# Tuning a minibinder against PurS

The target is the phosphoribosylformylglycinamidine synthase subunit PurS, from Actinomycetota.

Target sequence: MKATIYITRRPDIADPQGAAVLRGVHDLGFAQVDSIRIDKVITIELGATDLDGARADVEAMCEKLLANPVMEDYRIVLHEDDGDA

Starting binder: GPNWSPEERAERERQVRIRAKVILDFYDDSTEIVREQAEAEARGEAKGPSAAQKAAKYGQELIDLIAWLAAPLEPDERRLFLRLVAEGLRARQ

The predicted pose of the binder on its target:
Amino acid sequence: MKATIYITRRPDIADPQGAAVLRGVHDLGFAQVDSIRIDKVITIELGATDLDGARADVEAMCEKLLANPVMEDYRIVLHEDDGDA
Amino acid sequence: GPNWSPEERAERERQVRIRAKVILDFYDDSTEIVREQAEAEARGEAKGPSAAQKAAKYGQELIDLIAWLAAPLEPDERRLFLRLVAEGLRARQ
């Protein structure tokens, strides 16, 4: 089973990192870029479990370690292993 | 490094300077945001994450951004990049 975690800055929190990279992209000549955001994607491989158990475990990982609960939101997408070759 | 022409090297150096500017612009903007939050806290008007929480997050992002933009550079380019960043941060102290 695979979990993909998308970790993004909460929308009400200022994003100077995205703004600075945007100015750099404009300096390189890409003036039509309107906005840039840098987010994290974490891919987890985990052992056999049901989907509800896997979601609960990954949510706990995000709350305890992987995400900053004050500054970030996270979204979890679960993929069962495709045993069909 | 690679077998770049003098013109290609000049353009690469310009791009290194743009990378360093990204770091320094980020530092300037993020420290201003943290300062504004700290001032609002002192007035009892603050909303959202604390100045300390913002400083911790932006500090993480500074480290990540420096490493991210330095990693693909050729060794001499990376030395220039890191020197420009260090000089720029020192000048802001």
């Amino acid at each position: 089973m695979k979990a993909t975690i998308y970790i993004t800055r909460r929308p009400d929190i200022a994003d100077p990192q995205g703004a600075a990279v945007l100015r750099g992209v404009h300096d390189l000549g890409f003036a039509q870029v309107d906005s840039i955001r840098i987010d994290k994607v974490i891919t987890i491989e985990l052992g056999a479990t049901d989907l509800d158990g896997a979601r609960a475990d990954v949510e706990a990982m995000c709350e305890k370690l992987l995400a900053n609960p004050v500054m970030e939101d996270y979204r979890i997408v679960l993929h069962e292993d495709d045993g069909d070759a | 490094g690679p077998n770049w022409s003098p013109e290609e090297r000049a353009e690469r150096e310009r791009q290194v300077r743009i990378r360093a500017k990204v770091i320094l612009d980020f530092y300037d903007d993020s420290t201003e945001i943290v300062r504004e939050q700290a001032e609002a806290e002192a007035r009892g008007e603050a909303k959202g994450p604390s100045a300390a929480q913002k400083a911790a997050k932006y500090g993480q992002e500074l480290i990540d951004l420096i490493a991210w933009l330095a990693a693909p550079l050729e060794p001499d380019e990376r030395r220039l990049f890191l020197r420009l960043v260090a000089e720029g941060l020192r000048a802001r102290q």

The structures and binding effects described here may look plausible, but all are computed rather than measured.

## The binder's loop and its flanking helices

With Pro49→Asp applied to the binder, predicted binding to the target is greatly reduced. Pro49 sits in the loop before helix 2, resting against the target's Ile13, Val70 and Met71. With aspartate there, the complex cannot be modelled with confidence. A charged group is probably a poor partner for this hydrophobic patch, and the loop also gives up proline's rigidity. The starting design remains the incumbent, meaning the best design so far.

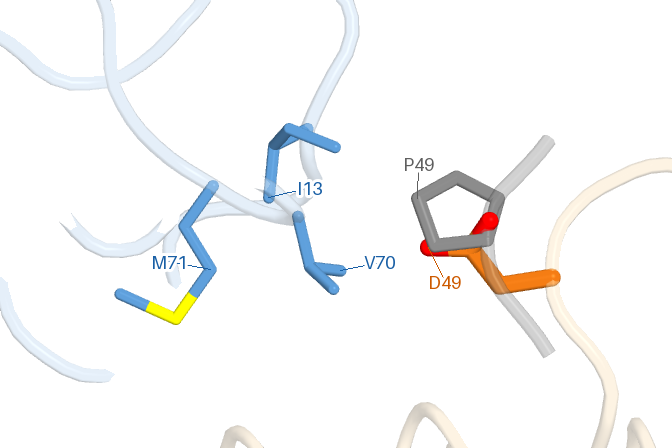
Pro49→Asp, with the old side chain in gray, the new one in orange and the target's Ile13, Val70 and Met71 in blue. These views use one predicted model apiece and draw its polar contacts as dashes; some don't hold up in repeat predictions, and the text doesn't count them.

The Val22→Ile variant is predicted to associate with the target about as readily as the incumbent. Val22, on helix 1, lies against Ala20 and Val21 of a target helix. Isoleucine keeps those contacts and also reaches the target's Gly24. There seems to be room for the extra carbon but no clear reward for it, so valine stays.

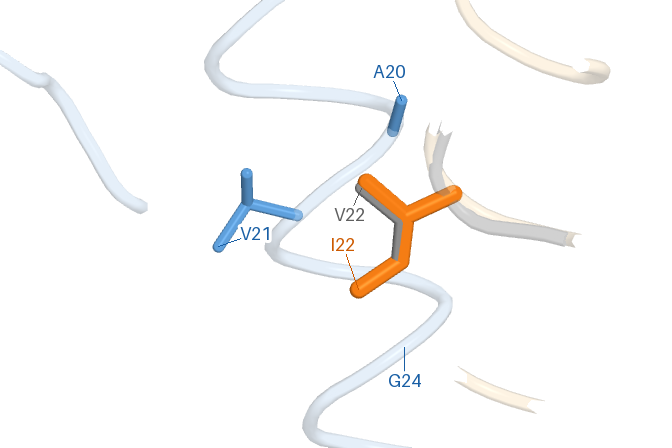
Val22→Ile beside the target's Ala20, Val21 and Gly24.

With Arg14→Phe + Gln15→Arg + Tyr58→Asn + Gln60→Glu in place, the binder is predicted to underperform the incumbent. On helix 1, Arg14 grazes the target's Asp27 and Gln15 leans on its Leu28. On helix 2, Gln60 only brushes the target's Lys40, while Tyr58 hydrogen-bonds to the backbone of its Ala14 and covers its Pro16. The variant has no reliable placement. Asparagine may be too short to do both of tyrosine's jobs, but the changes arrive together, so none can be singled out.

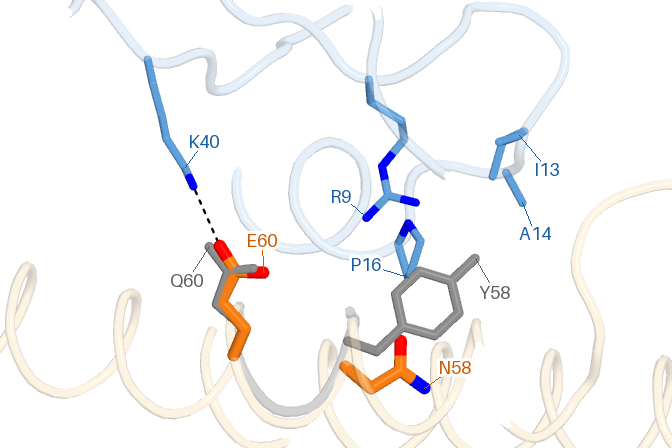
Tyr58→Asn and Gln60→Glu with the target's Arg9, Ile13, Ala14, Pro16 and Lys40.

If Glu61→Tyr is made, the binder is expected to bind far worse. Glu61, on helix 2, forms a salt bridge with Arg9 on a target strand and also lies against the target's Gln17. The tyrosine variant settles into no trustworthy arrangement. The likely reason is that a bulky neutral ring cannot stand in for a carboxylate facing an arginine. The incumbent keeps Glu61.

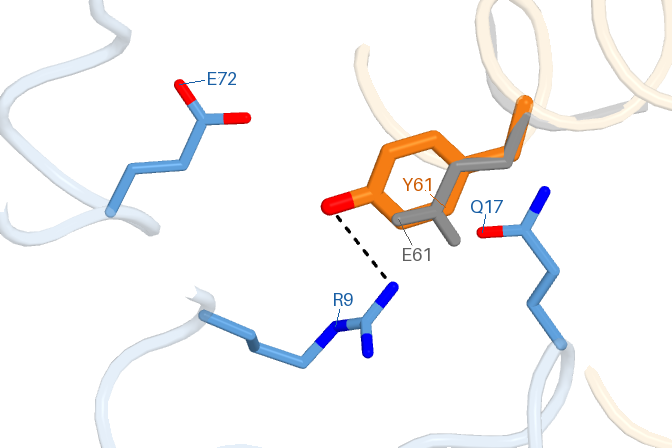
Glu61→Tyr near the target's Arg9, Gln17 and Glu72.

## Helix 1 opposite the target's Pro16 and Arg23

When you put Ser30→Ala into the binder, predicted affinity rises. Ser30, on helix 1, sits against the target's Pro16, whereas alanine only skims it, so added contact is not the explanation. Alanine favors a helix more than serine does, and it takes a polar hydroxyl away from a nonpolar ring. Either effect could contribute. This variant becomes the incumbent, and the following ones carry Ala30.

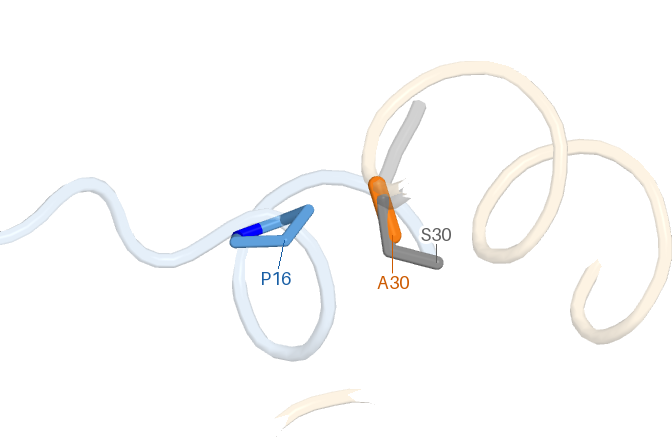
Ser30→Ala next to the target's Pro16.

With Val22→Glu + Phe26→Met + Ile33→Val + Tyr58→Lys applied, modelled binding drops sharply. In the incumbent, Val22 meets the target's Ala20 and Val21, Phe26 its Pro16 and Gln17, and Ile33 and Tyr58 its Ala14 and Pro16. No dependable structure of the new complex emerges. Putting charges on this mostly nonpolar surface while trimming the side chains around the target's Pro16 is plausibly costly, though the individual costs are unknown.

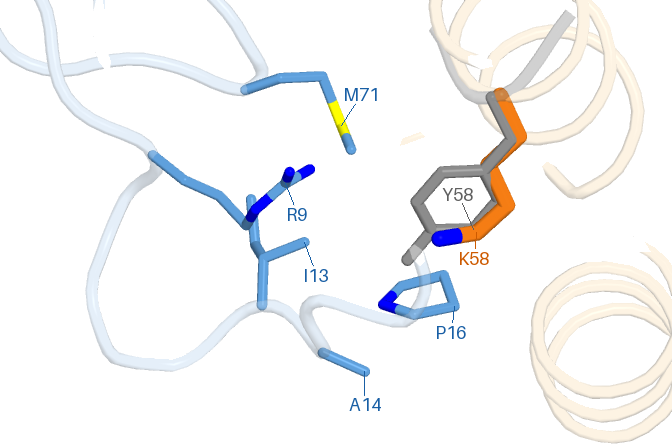
Tyr58→Lys, laid onto the earlier design's pose, with the target's Arg9, Ile13, Ala14, Pro16 and Met71.

The Asp25→Gly variant is predicted to associate far less readily than the incumbent. Asp25, on helix 1, makes a salt bridge with the target's Arg23, and with glycine the binder's position becomes uncertain. Glycine both removes the charge and tends to loosen a helix, and this variant cannot separate those effects. The binder's Asp29 pairs with the same arginine, but apparently cannot make up for the change. Asp25 stays.

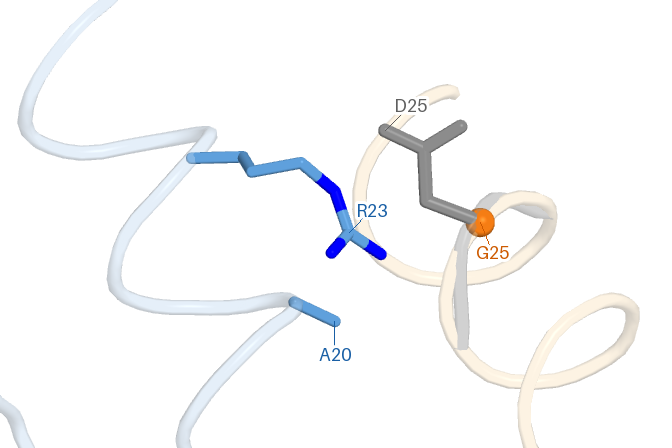
Asp25→Gly facing the target's Ala20 and Arg23.

With Val22→Thr + Asp29→Phe + Glu61→Asp + Trp68→Lys in place, the binder falls far short of the incumbent in the prediction. Phe29 cannot make Asp29's salt bridge to the target's Arg23, and Asp61 has less reach than Glu61 toward its Arg9. Thr22 brings a hydroxyl where valine meets the target's Ala20 and Val21, and Lys68 replaces a helix 2 ring that rests on its Ile38. The binding mode is unresolved, and any of these changes could be responsible.

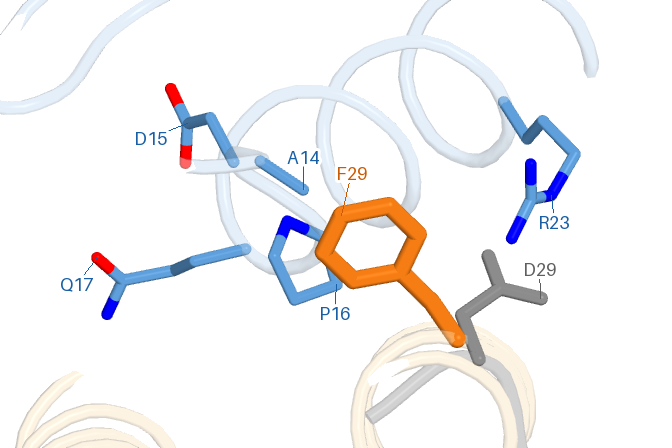
Asp29→Phe, laid onto the earlier design's pose, with the target's Ala14, Asp15, Pro16, Gln17 and Arg23.

If Ala30→His is made, the binder is predicted to bind much worse. Histidine presses against the target's Pro16, which alanine hardly reaches, so fuller contact here comes with a poorer result. One reading is that the space is tight, and a large, partly polar ring hinders the two proteins from seating together. Ala30 is retained.

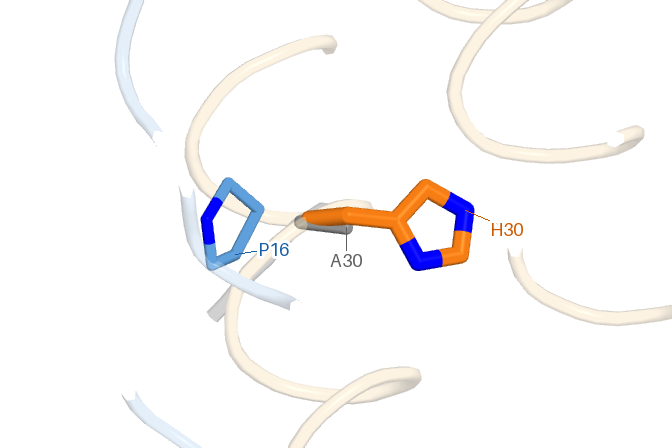
Ala30→His beside the target's Pro16.

When you put Phe26→Tyr into the binder, computed affinity falls steeply. Phe26, on helix 1, lies across the target's Pro16 and Gln17. Tyrosine adds only a hydroxyl, yet the variant yields no convincing complex. That suggests the tip of the ring sits where a polar group has either no room or no hydrogen-bond partner. A conservative substitution can be expensive in a closely fitted spot, and Phe26 stays.

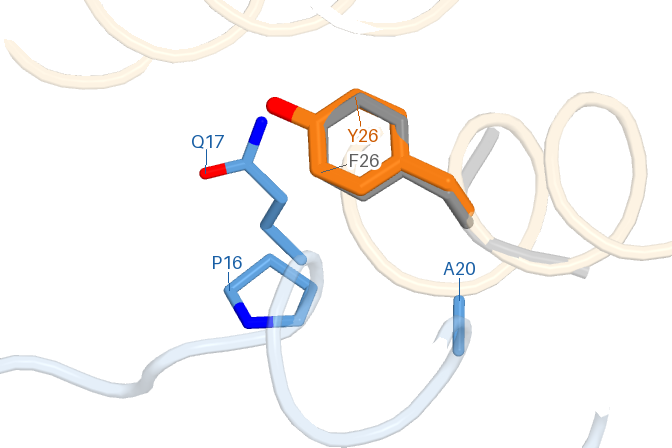
Phe26→Tyr with the target's Pro16, Gln17 and Ala20.

## Helix 2 by the target's Met71, and the Pro16 contact

With Lys57→Met applied, binding is presumably maintained, as the prediction comes out about level. Lys57, on helix 2, runs along the target's Met71 and Glu72 and forms a salt bridge with the latter. Methionine keeps only the Met71 contact, and the binder's Lys54 slips off that same residue. So this salt bridge seems dispensable, at least when a long nonpolar side chain takes over. With no gain, the incumbent keeps Lys57.

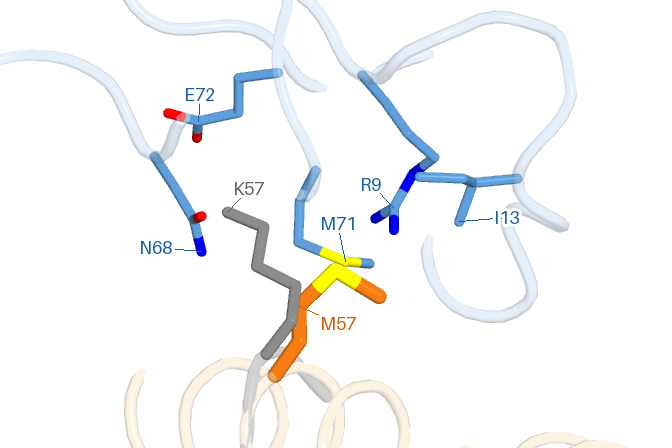
Lys57→Met among the target's Arg9, Ile13, Asn68, Met71 and Glu72.

The Phe26→His + Asp29→Glu + Ile33→Lys + Glu61→Tyr variant is expected to associate far less readily than the incumbent. His26 and Lys33 replace hydrophobic side chains around the target's Pro16 with polar ones, Glu29 lengthens an acid paired with its Arg23, and Tyr61 removes the acid paired with its Arg9. The modelling cannot place this binder reliably. Glu61→Tyr is already very damaging alone, so the result says little about the other changes.

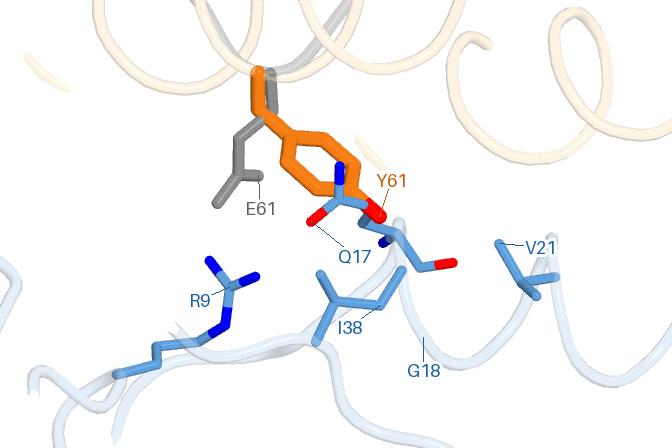
Glu61→Tyr, laid onto the earlier design's pose, with the target's Arg9, Gln17, Gly18, Val21 and Ile38.

With Ala30→Val in place, the binder is predicted to trail the incumbent. Valine makes firmer contact with the target's Pro16, and helix 2 contacts shift too. The binder's Tyr58 gains the target's Met71 and its Leu65 gains the target's Gln17, while its Lys57 comes near the like-charged Lys40 of the target. Serine, histidine and valine all touch Pro16 more than alanine and all do worse, which suggests position 30 suits a small, helix-friendly side chain.

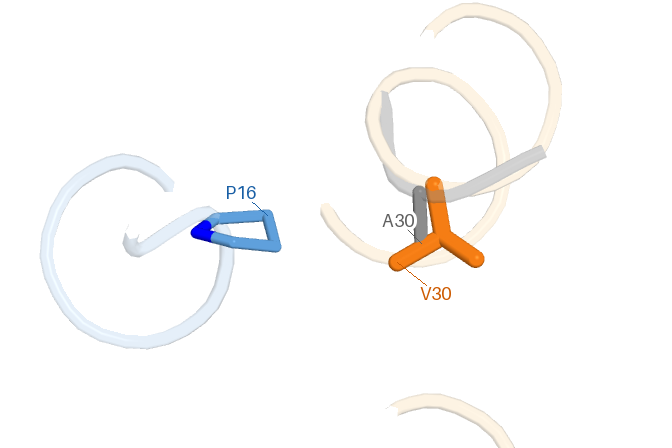
Ala30→Val against the target's Pro16.

If Lys57→Tyr is made, the binder is predicted to bind far better. Tyrosine keeps lysine's contacts with the target's Met71 and Glu72, extends to its Asn68, and replaces the salt bridge to Glu72 with a hydrogen bond. The broad ring probably covers this surface better than a flexible chain while still offering the acid a polar partner, something methionine cannot do. This variant is the new incumbent, carrying Ala30 and Tyr57.

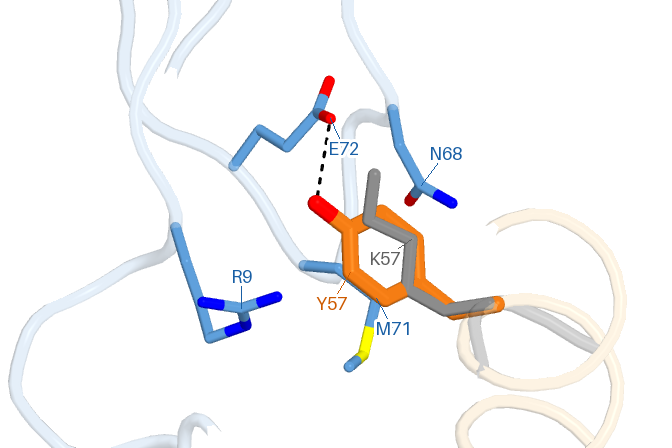
Lys57→Tyr with the target's Arg9, Asn68, Met71 and Glu72.

When you put Tyr57→Asn into the binder, predicted affinity falls a long way. Asparagine touches only the target's Met71, giving up its Asn68 and Glu72 along with the hydrogen bond. Elsewhere, the binder's Tyr58 replaces its Lys54 against the target's Met71, and its Leu65 replaces its Glu61 against the target's Gln17. Hydrogen-bonding ability is apparently of little use here without reach and surface area. Tyr57 stays.

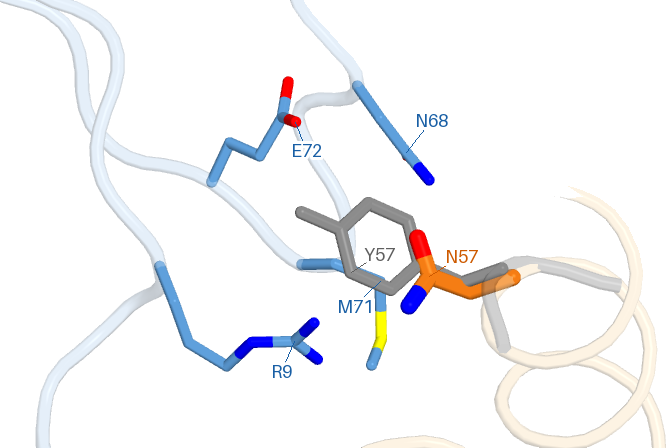
Tyr57→Asn near the target's Arg9, Asn68, Met71 and Glu72.

## Outlying positions and the surface around the target's Ile13

With Arg90→Ala applied, predicted binding is essentially unchanged. Position 90 is on helix 3, and neither side chain makes any lasting contact with the target. A neutral result is what you would expect this far from the interface, and the change is not carried forward.

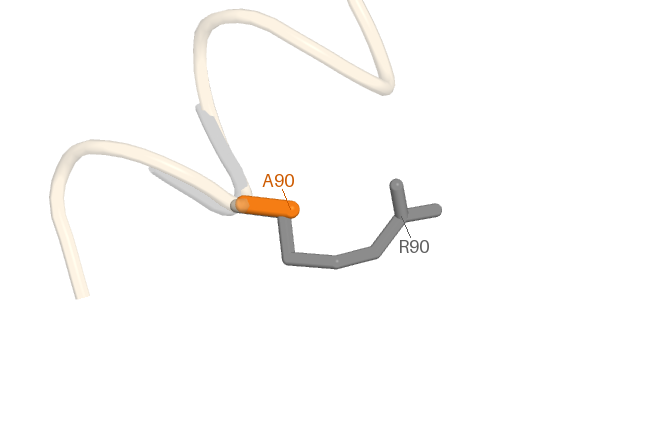
Arg90→Ala, with no target residue close enough to be drawn.

The Glu7→Ala + Ala42→Arg + Lys54→Tyr + Phe81→Tyr variant is predicted to associate more readily than the incumbent. Positions 7 and 42 on helix 1 and 81 on helix 3 have no steady hold on the target before or after. On helix 2, Lys54 touches the target's Met71, while Tyr54 spans both Met71 and Ile13. The binder's Leu65 also gains the target's Val21, and its Ile33 loses the target's Ala14. Wider hydrophobic coverage by Tyr54 is a tempting explanation, but no variant isolates it, and the distant changes could act through the fold or overall charge. The whole set enters the new incumbent.

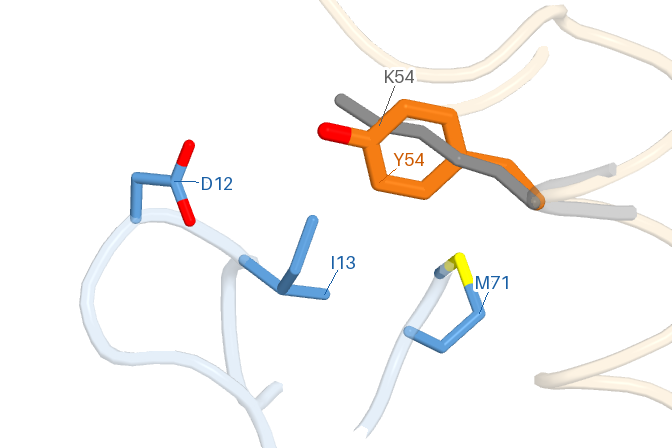
Lys54→Tyr beside the target's Asp12, Ile13 and Met71.

With Pro49→Leu in place, the binder is expected to underperform the incumbent. Leucine meets the same target residues as proline: Ile13, Val70 and Met71. However, the binder's Gln53 loses the target's Val70, and its Tyr54 loses the target's Met71. Leucine is a smaller setback than aspartate was, consistent with a hydrophobic site, but proline's compact, rigid ring may also help position the start of helix 2. Pro49 is kept.

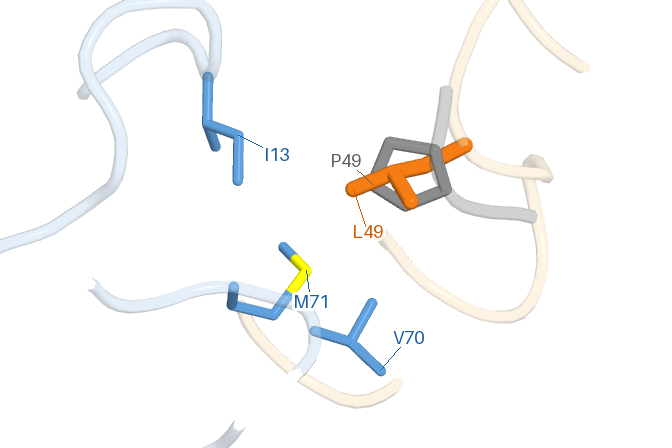
Pro49→Leu against the target's Ile13, Val70 and Met71.

If Ile18→Lys + Phe26→Met + Gln53→Tyr + Tyr58→Thr is made, the binder is predicted to bind far worse. On helix 1, Ile18 nestles against the target's Gly24, Asp27 and Leu28, whereas lysine just grazes Asp27, and the binder's Lys21 loses its salt bridge to that residue. Met26 keeps phenylalanine's partners. Tyr53 extends Gln53's contact with the target's Val70 to its Met71 and Asn68, hydrogen-bonding to the latter. Thr58 still touches the target's Pro16 but drops the hydrogen bond to its Ala14 backbone, which the binder's Tyr54 picks up. The binder's Glu61 also ends up near the target's like-charged Asp15. The losses seem to outweigh the gains, though no single change can be blamed, and the incumbent stands.

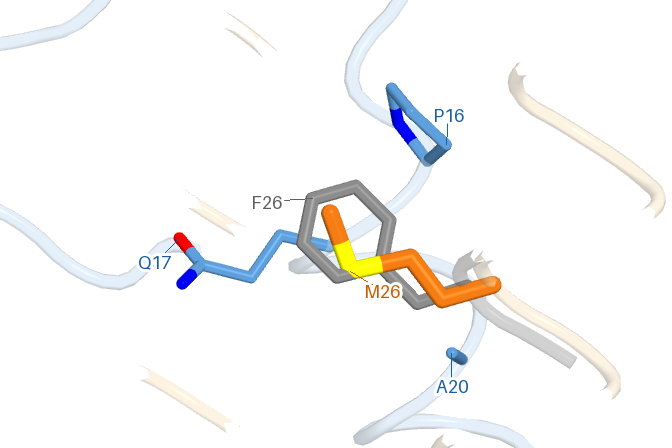
Phe26→Met with the target's Pro16, Gln17 and Ala20.

## What PurS wants from a binder

The best design overall is the starting binder with Glu7→Ala + Ser30→Ala + Ala42→Arg + Lys54→Tyr + Lys57→Tyr + Phe81→Tyr. It is predicted to bind far better than the start, and its interface is modelled with confidence.

Final binder: GPNWSPAERAERERQVRIRAKVILDFYDDATEIVREQAEAERRGEAKGPSAAQYAAYYGQELIDLIAWLAAPLEPDERRLYLRLVAEGLRARQ

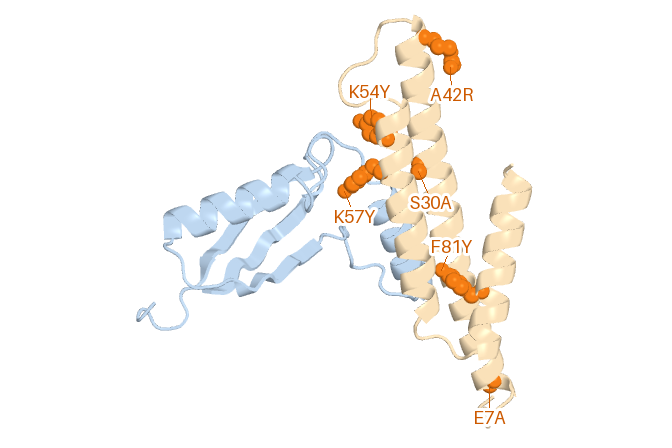
The whole final complex, with the target in pale blue, the binder in pale orange and the side chains that differ from the start as orange spheres.

Against the target's Ile13, Val70 and Met71, the predictions favor proline at binder position 49. Beside it they favor tyrosine at 57, long and broad enough to cover the target's Asn68 and Met71 while hydrogen-bonding to its Glu72. Tyrosine at 54 fits this picture, but is supported only as part of a group.

Around the target's Pro16, they favor phenylalanine at binder position 26 and alanine at 30. Valine or isoleucine at 22 suits the target's Ala20 and Val21. The binder's Ile18, Ile33, Tyr58 and Trp68 also carry contacts and are sensible to keep, although each is only ever changed alongside others.

For the target's arginines, the predictions favor acids: the binder's Glu61 opposite Arg9, and its Asp25 opposite Arg23, with Asp29 as a less well tested second partner.

They disfavor a charge at binder position 49, a hydroxyl on the ring at 26, bulk at 30, a short polar side chain at 57, glycine at 25 and tyrosine at 61. Extra contact alone is a poor guide on this target, where the favored side chains match the size and polarity of the surface they face.